Scientist: How does a small protein grip a helical surface where oily side chains lie among histidines and charges of both signs? That is the problem posed by this HPt domain-containing protein from Bacteroidota.

The target sequence is: MSDQGPDLSQLERLCRGDRNKMAAFIDQYLSDSPALFRMLEAACDSGDARALANAAHDLRPHVHFMGAKVLLDLLVTIDRDARQDPPVVRADLVKALLPMVSPLDKALRAVIHFDPGP

The starting minibinder is: SEEDENYVEVHPLRRGDGIIYIVRAGKKLLYELFEADMRGDEEAVERILERIWKMAEEIARRLQ

A model of the two together, with the target as the first chain:
Amino acid sequence: MSDQGPDLSQLERLCRGDRNKMAAFIDQYLSDSPALFRMLEAACDSGDARALANAAHDLRPHVHFMGAKVLLDLLVTIDRDARQDPPVVRADLVKALLPMVSPLDKALRAVIHFDPGP
Amino acid sequence: SEEDENYVEVHPLRRGDGIIYIVRAGKKLLYELFEADMRGDEEAVERILERIWKMAEEIARRLQ
């Protein structure tokens, strides 16, 4: 599995190099995403396709702005398949994506802690 | 409804001898920005970002 850490080049272009604006998006990801990933995992474990689709859907902007393309592609597929008739809960994809979260969080924390400095 | 509301949150944080402001965009506003970026609509991206930061600056001003 490719280790796709954050690619912040697009966020930097979006923010025109303004480090405070970039930090705001990164901080929002770190603040909001843990609950969303917990909802994703719980929905997968319970077989709740609607909840799974909703959690995946809500995660997509967050992951997109962090430039984590592999993670985004997995969420898109999970979202799409869970909305089919009949719905398909892609537990294989949820299992594959969850180990990617902690390394992403670590890399992002290093970026914001280094930039602002005490 | 509340689903139609766009909002920005601003949280002051003491840093060194000054204050920095942490900005959070509401879910609807964040998704609008995401969709504009995905379709390559650079003008919409710029307008939405300007709106976010204008609202954040106004809120930060009131916190001083």

Colleague: It has to cover the nonpolar groups while giving the polar ones partners. The binder's first helix lies against target Phe25, Pro61 and Phe65, with its second strand and second helix adding contacts nearby. All the structures and outcomes we discuss are computed predictions, not experimental results. Each design is made from, and compared with, the best so far, which we call the reference.

Scientist: Is the R24T version a better binder than the starting reference?

Colleague: No, it is predicted to be poorer. Binder Arg24, on the second strand, rests against target Gln28 and forms a salt bridge with Asp32. Threonine keeps the Gln28 contact but is short and uncharged, so the lost bridge is the likely cost.

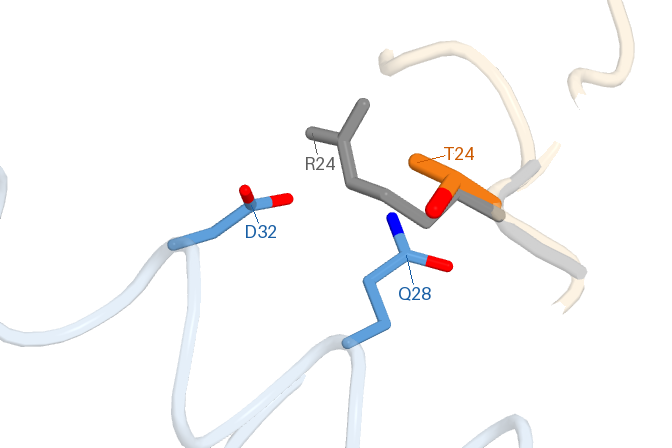
R24T beside target Gln28 and Asp32, with the old side chain gray, the new one orange and target residues blue. These views use one predicted model apiece and draw its polar contacts as dashes; only those that persist from model to model count as bonds in the text.

Scientist: Is A25S deleterious to binding?

Colleague: No, it is predicted to be neutral, so the reference stays. This second-strand residue hydrogen-bonds to target Gln28 through its backbone, which serine does just as alanine does.

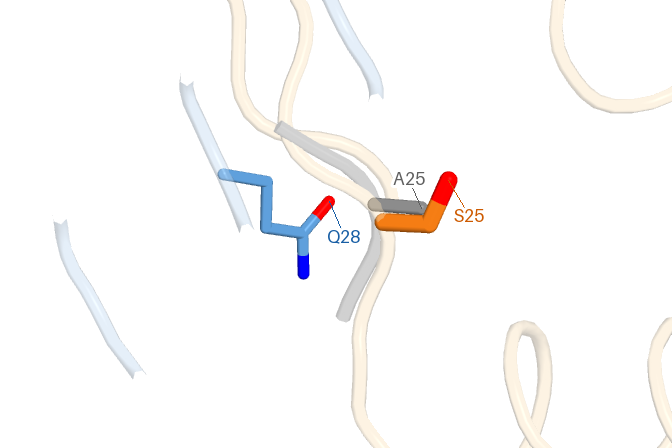
A25S beside target Gln28.

Scientist: After H11R, does binding go down?

Colleague: No, predicted binding goes up instead, and this becomes the reference. Neither histidine nor arginine at this first-strand position holds a steady target contact here, so the contacts leave the gain unexplained.

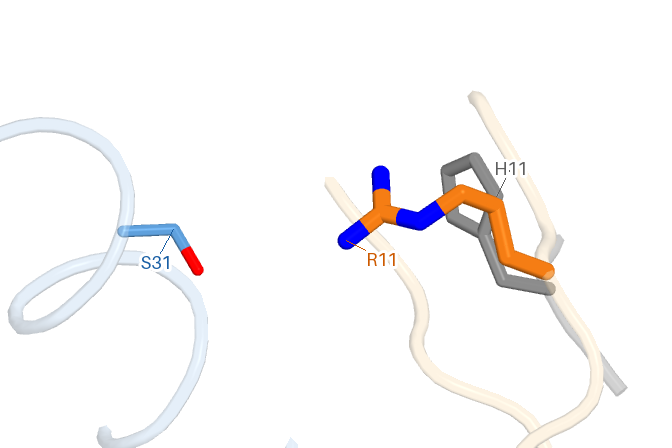
H11R with target Ser31.

Scientist: If I introduce R24D, L33F and L49R together, does binding fall?

Colleague: Yes, it is predicted to drop sharply, and no reliable bound arrangement emerges. Aspartate would put a negative charge near target Asp32. Binder Leu33, on the first helix, normally touches target Phe25 and Phe65, while second-helix Leu49 covers target Leu14 and Phe25, an unwelcoming place for arginine. Repulsion and buried charge are plausible causes, but no substitution is isolated.

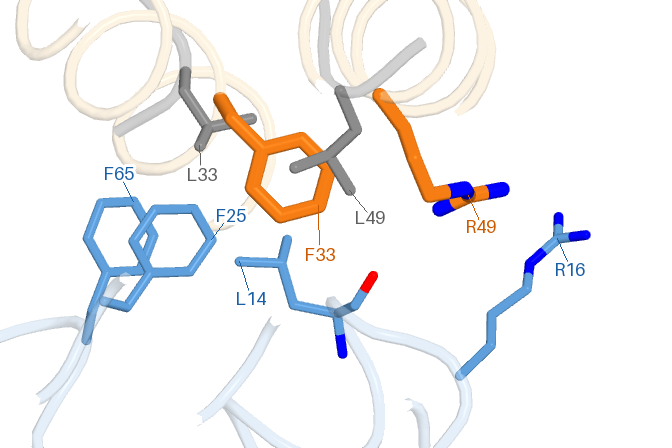
L49R and L33F laid onto the earlier design's pose, with target Leu14, Arg16, Phe25 and Phe65.

Scientist: Assume E2I is introduced. Is binding predicted to drop?

Colleague: No, it is predicted to stay level. This binder loop position has no lasting contact with the target in either form, and Glu2 stays.

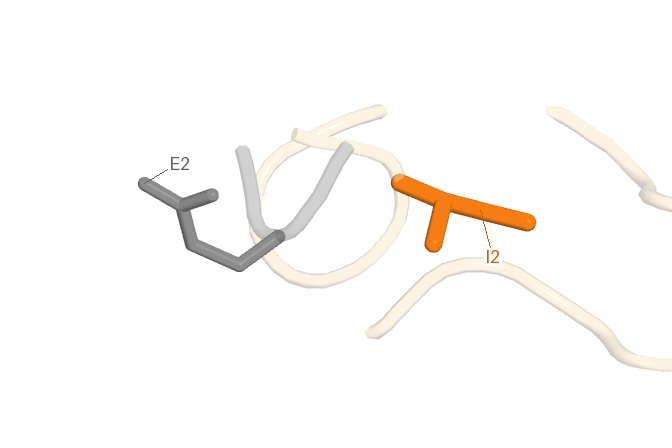
E2I, with the old binder laid onto the new pose and no target residue close enough to draw.

Scientist: Does L33W make a better binder than the reference?

Colleague: No, they are predicted to be on par, so leucine stays. Tryptophan keeps target Phe25 and Phe65 and also reaches Leu14. Other contacts come and go, with binder Leu30 losing target Pro61, for example. The site seems to accept a larger hydrophobic group without net benefit.

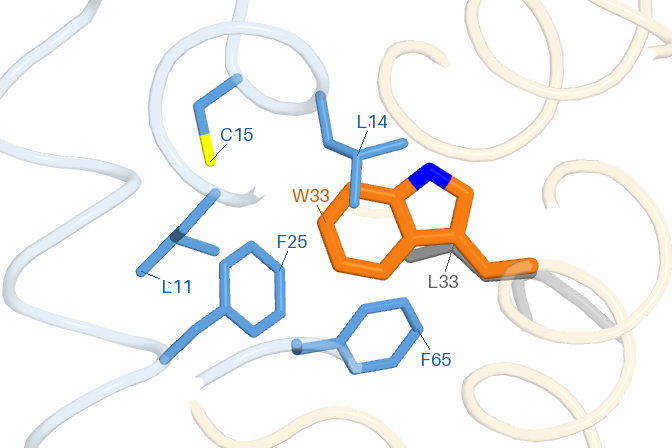
L33W among target Leu11, Leu14, Cys15, Phe25 and Phe65.

Scientist: Is the combination of R24Q, L33K and D37E deleterious?

Colleague: Yes, severely so in the prediction, which cannot place the binder with confidence. Glutamine lacks the charge to pair with target Asp32, and lysine would bring a charge against two target phenylalanines. In the reference, first-helix Asp37 hydrogen-bonds to target Gln10 and His64 and pairs with Arg13, a network that the longer glutamate might disturb. Any of these could contribute.

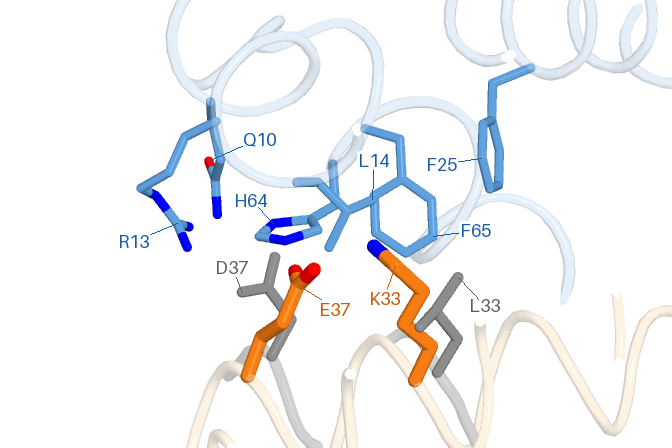
D37E and L33K laid onto the earlier design's pose, with target Gln10, Arg13, Phe25, His64 and Phe65.

Scientist: After F34I, does binding go down?

Colleague: Yes, predicted binding falls a long way. Binder Phe34, on the first helix, lies against target Arg60, Pro61, His64 and Phe65. Isoleucine loses Arg60, and neighbouring binder residues lose contacts with target His62 and His64. A broad ring probably fills this surface better than a branched chain.

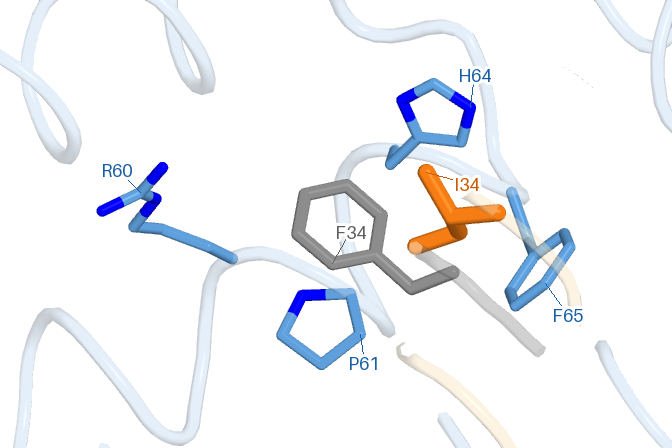
F34I with target Arg60, Pro61, His64 and Phe65.

Scientist: And if I introduce F34V, does it go down?

Colleague: Yes, it is predicted to drop, though less steeply. Valine also loses target Arg60, but the hydrogen bond from binder Asp37 to target His64, lost with isoleucine, survives. That may soften the damage; size alone cannot explain the order, since valine is smaller.

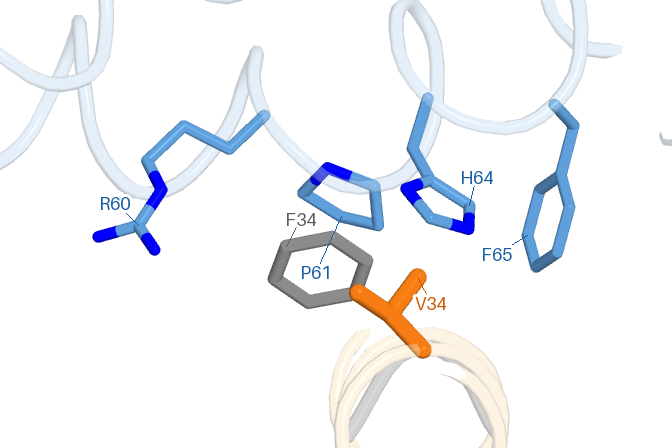
F34V with target Arg60, Pro61, His64 and Phe65.

Scientist: Assume K27E, D37N and E46L come together. Is binding predicted to drop?

Colleague: Yes, a large drop is predicted, with no dependable pose. In the reference, binder Lys27 on the first helix pairs with target Asp58, binder Asp37 with target Arg13, and binder Glu46 on the second helix with target Arg16. Reversing the first charge and removing the others probably undoes those salt bridges, though their separate importance is unknown.

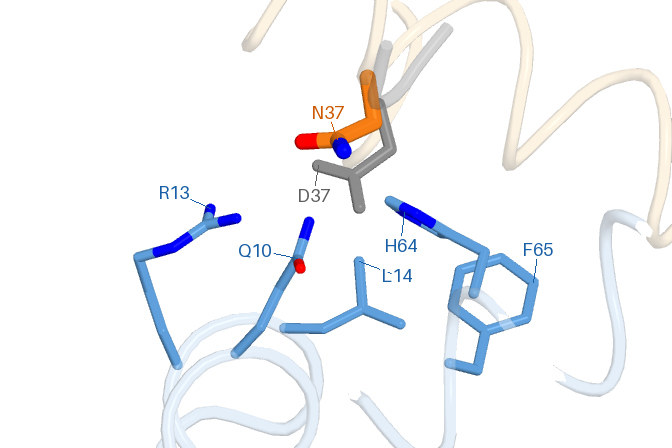
D37N laid onto the earlier design's pose, with target Gln10, Arg13, Leu14, His64 and Phe65.

Scientist: Is the V23L version a better binder?

Colleague: No, it is predicted to be poorer. Binder Val23, on the second strand, only grazes target Ala24 and Gln28, whereas leucine settles against Ala24. That closer contact does not explain the loss.

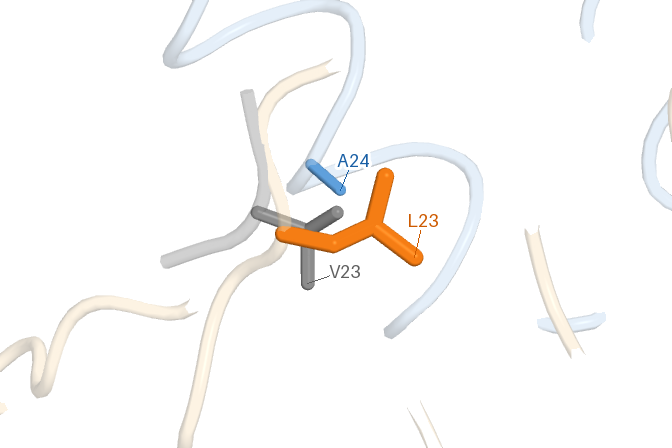
V23L beside target Ala24.

Scientist: Are D37Q, E42D and W53Q deleterious together?

Colleague: Yes, they are predicted to be. Binder Gln37 keeps target His64 but loses Gln10 and Arg13. On the second helix, Trp53 covers target Lys21 and Ala24, while its replacement merely brushes Lys21; position 42 makes no steady contact either way. Lost polar bonds and lost packing could both matter.

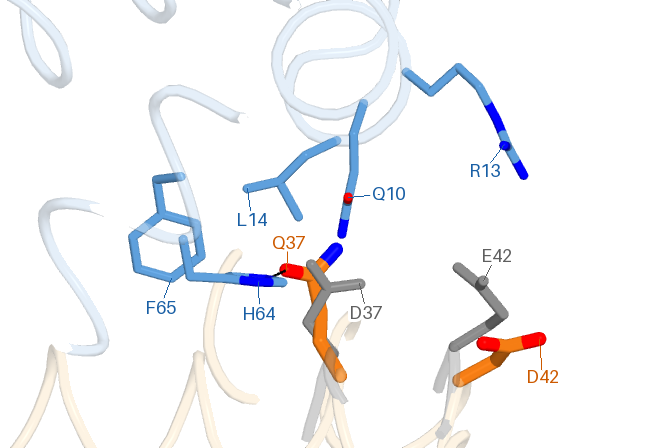
D37Q and E42D with target Gln10, Arg13, Leu14, His64 and Phe65.

Scientist: After L13V, does binding go down?

Colleague: No, it is predicted to rise, and L13V joins H11R in the reference. Neither side chain at this first-strand position steadily touches the target here, so the contacts offer no reason.

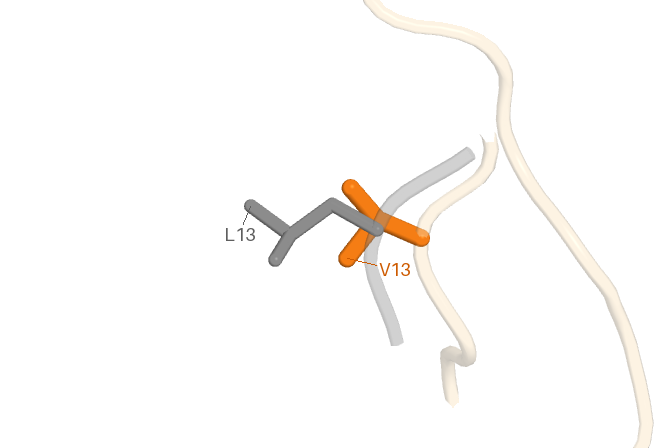
L13V, with no target residue close enough to draw.

Scientist: If I introduce I22L, Y31M and A60V, does binding fall?

Colleague: No, predicted binding goes up, and all three are carried forward. On the second strand, Ile22 touches target Asp27, while leucine also reaches Ala23, Ala24 and Phe114. Binder Val13 and Arg15 now meet that same ring. First-helix Met31 gives up tyrosine's hydrogen bonds to target His57 but still lies against His57 and Pro61. Binder position 60, on the second helix, has no steady contact before or after. Broader packing by the strands may explain the gain, but the credit belongs to the set.

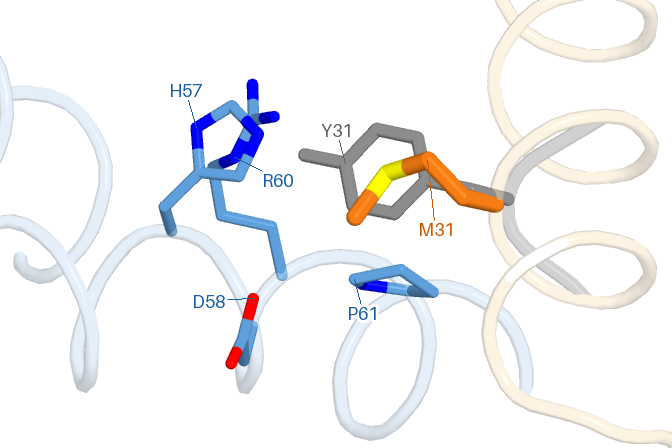
Y31M with target His57, Asp58, Arg60 and Pro61.

Scientist: Assume E5G is introduced. Is binding predicted to drop?

Colleague: No, it is predicted to stay level, so Glu5 remains. This binder loop position holds no steady contact either way. Elsewhere, contacts with target Phe114 disappear and others form with Pro116 and Leu72, which suggests that the Phe114 packing is not indispensable.

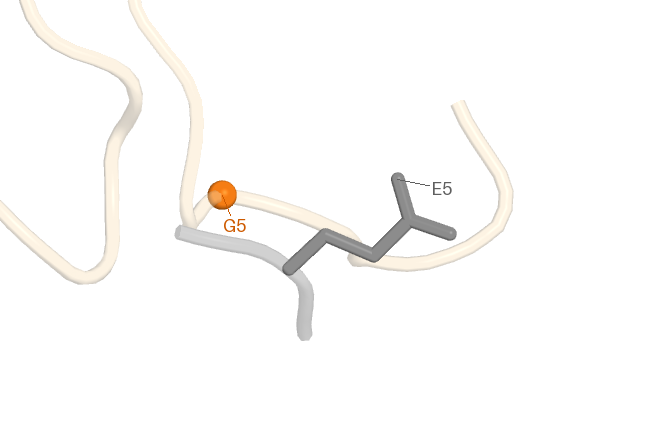
E5G, with the old binder laid onto the new pose and no target residue near enough to show.

Scientist: Does R15N give a better binder than the reference?

Colleague: No, the predictions are on par, and arginine stays. Binder Arg15, on the first strand, hydrogen-bonds to target Asn20 and leans on Phe114. Asparagine keeps Phe114 and bonds to the backbone of target Asp115 instead, apparently an even trade.

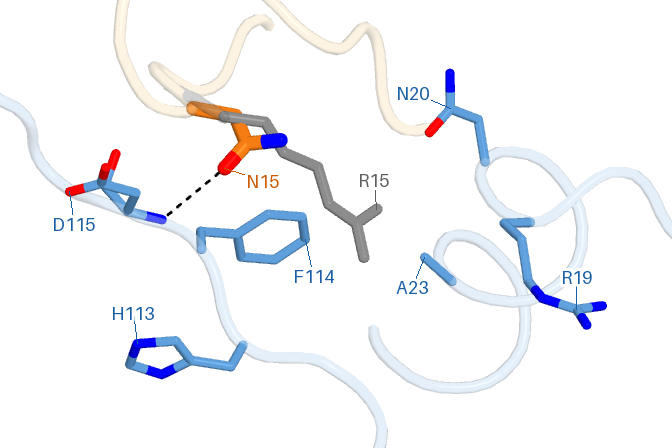
R15N with target Asn20, His113, Phe114 and Asp115.

Scientist: Is R15Q deleterious?

Colleague: No, it is predicted to be neutral, leaving the reference unchanged. Glutamine only skims target Asn20, Ile112 and Asp115, so arginine's contacts seem to contribute little.

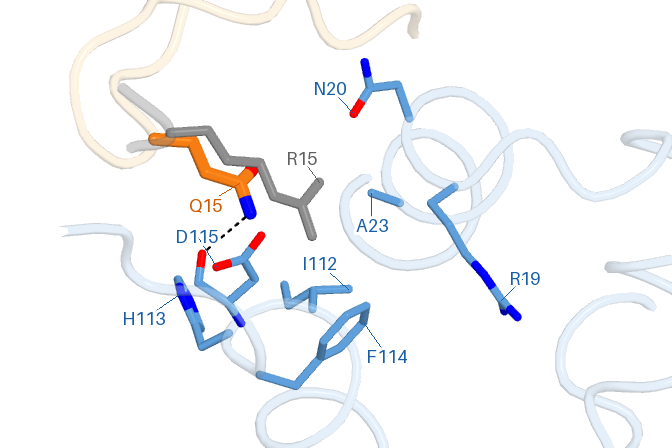
R15Q with target Asn20, Ile112, Phe114 and Asp115.

Scientist: Which design is best overall?

Colleague: The one carrying H11R, L13V, I22L, Y31M and A60V. It is predicted to bind far better than the start, with a confidently modelled interface in which binder Arg11 now forms a salt bridge with target Asp27.

Its sequence is: SEEDENYVEVRPVRRGDGIIYLVRAGKKLLMELFEADMRGDEEAVERILERIWKMAEEIVRRLQ

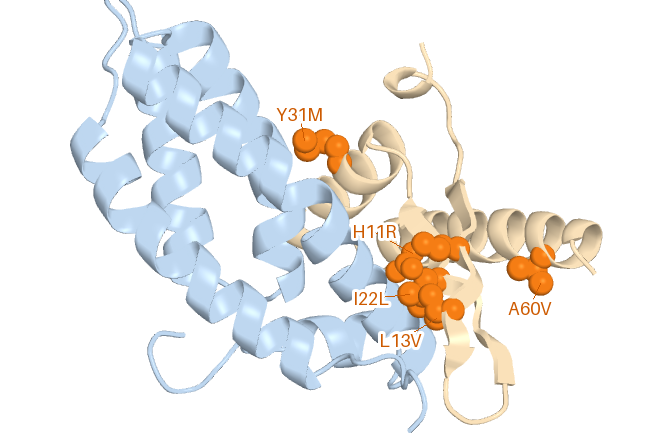
The final complex, with the target pale blue, the binder pale orange and side chains that differ from the start as orange spheres.

Scientist: So what does this target want from a binder?

Colleague: The predictions favor a hydrophobic centre, with binder Leu30, Leu33, Phe34 and Leu49 covering the patch around target Phe25, Pro61 and Phe65, and binder Trp53 alongside. Position 34 prefers its aromatic ring to isoleucine or valine, while position 33 accepts leucine or tryptophan. Binder Leu22, Met31 and Val60 are favored as a group, and Arg11, Val13 and Val23 individually, for less evident reasons.

Around that centre, they favor matched polar partners: binder Arg24, Lys27 and Glu46 opposite target Asp32, Asp58 and Arg16, with binder Asp37 bonding to target His64 and the backbone at binder position 25 to target Gln28. Among those salt bridges, only Arg24's is probed by a lone substitution. The predictions argue against trimming Phe34 to a branched chain, and against combinations that strip away the charge pairs or put charges into the hydrophobic centre.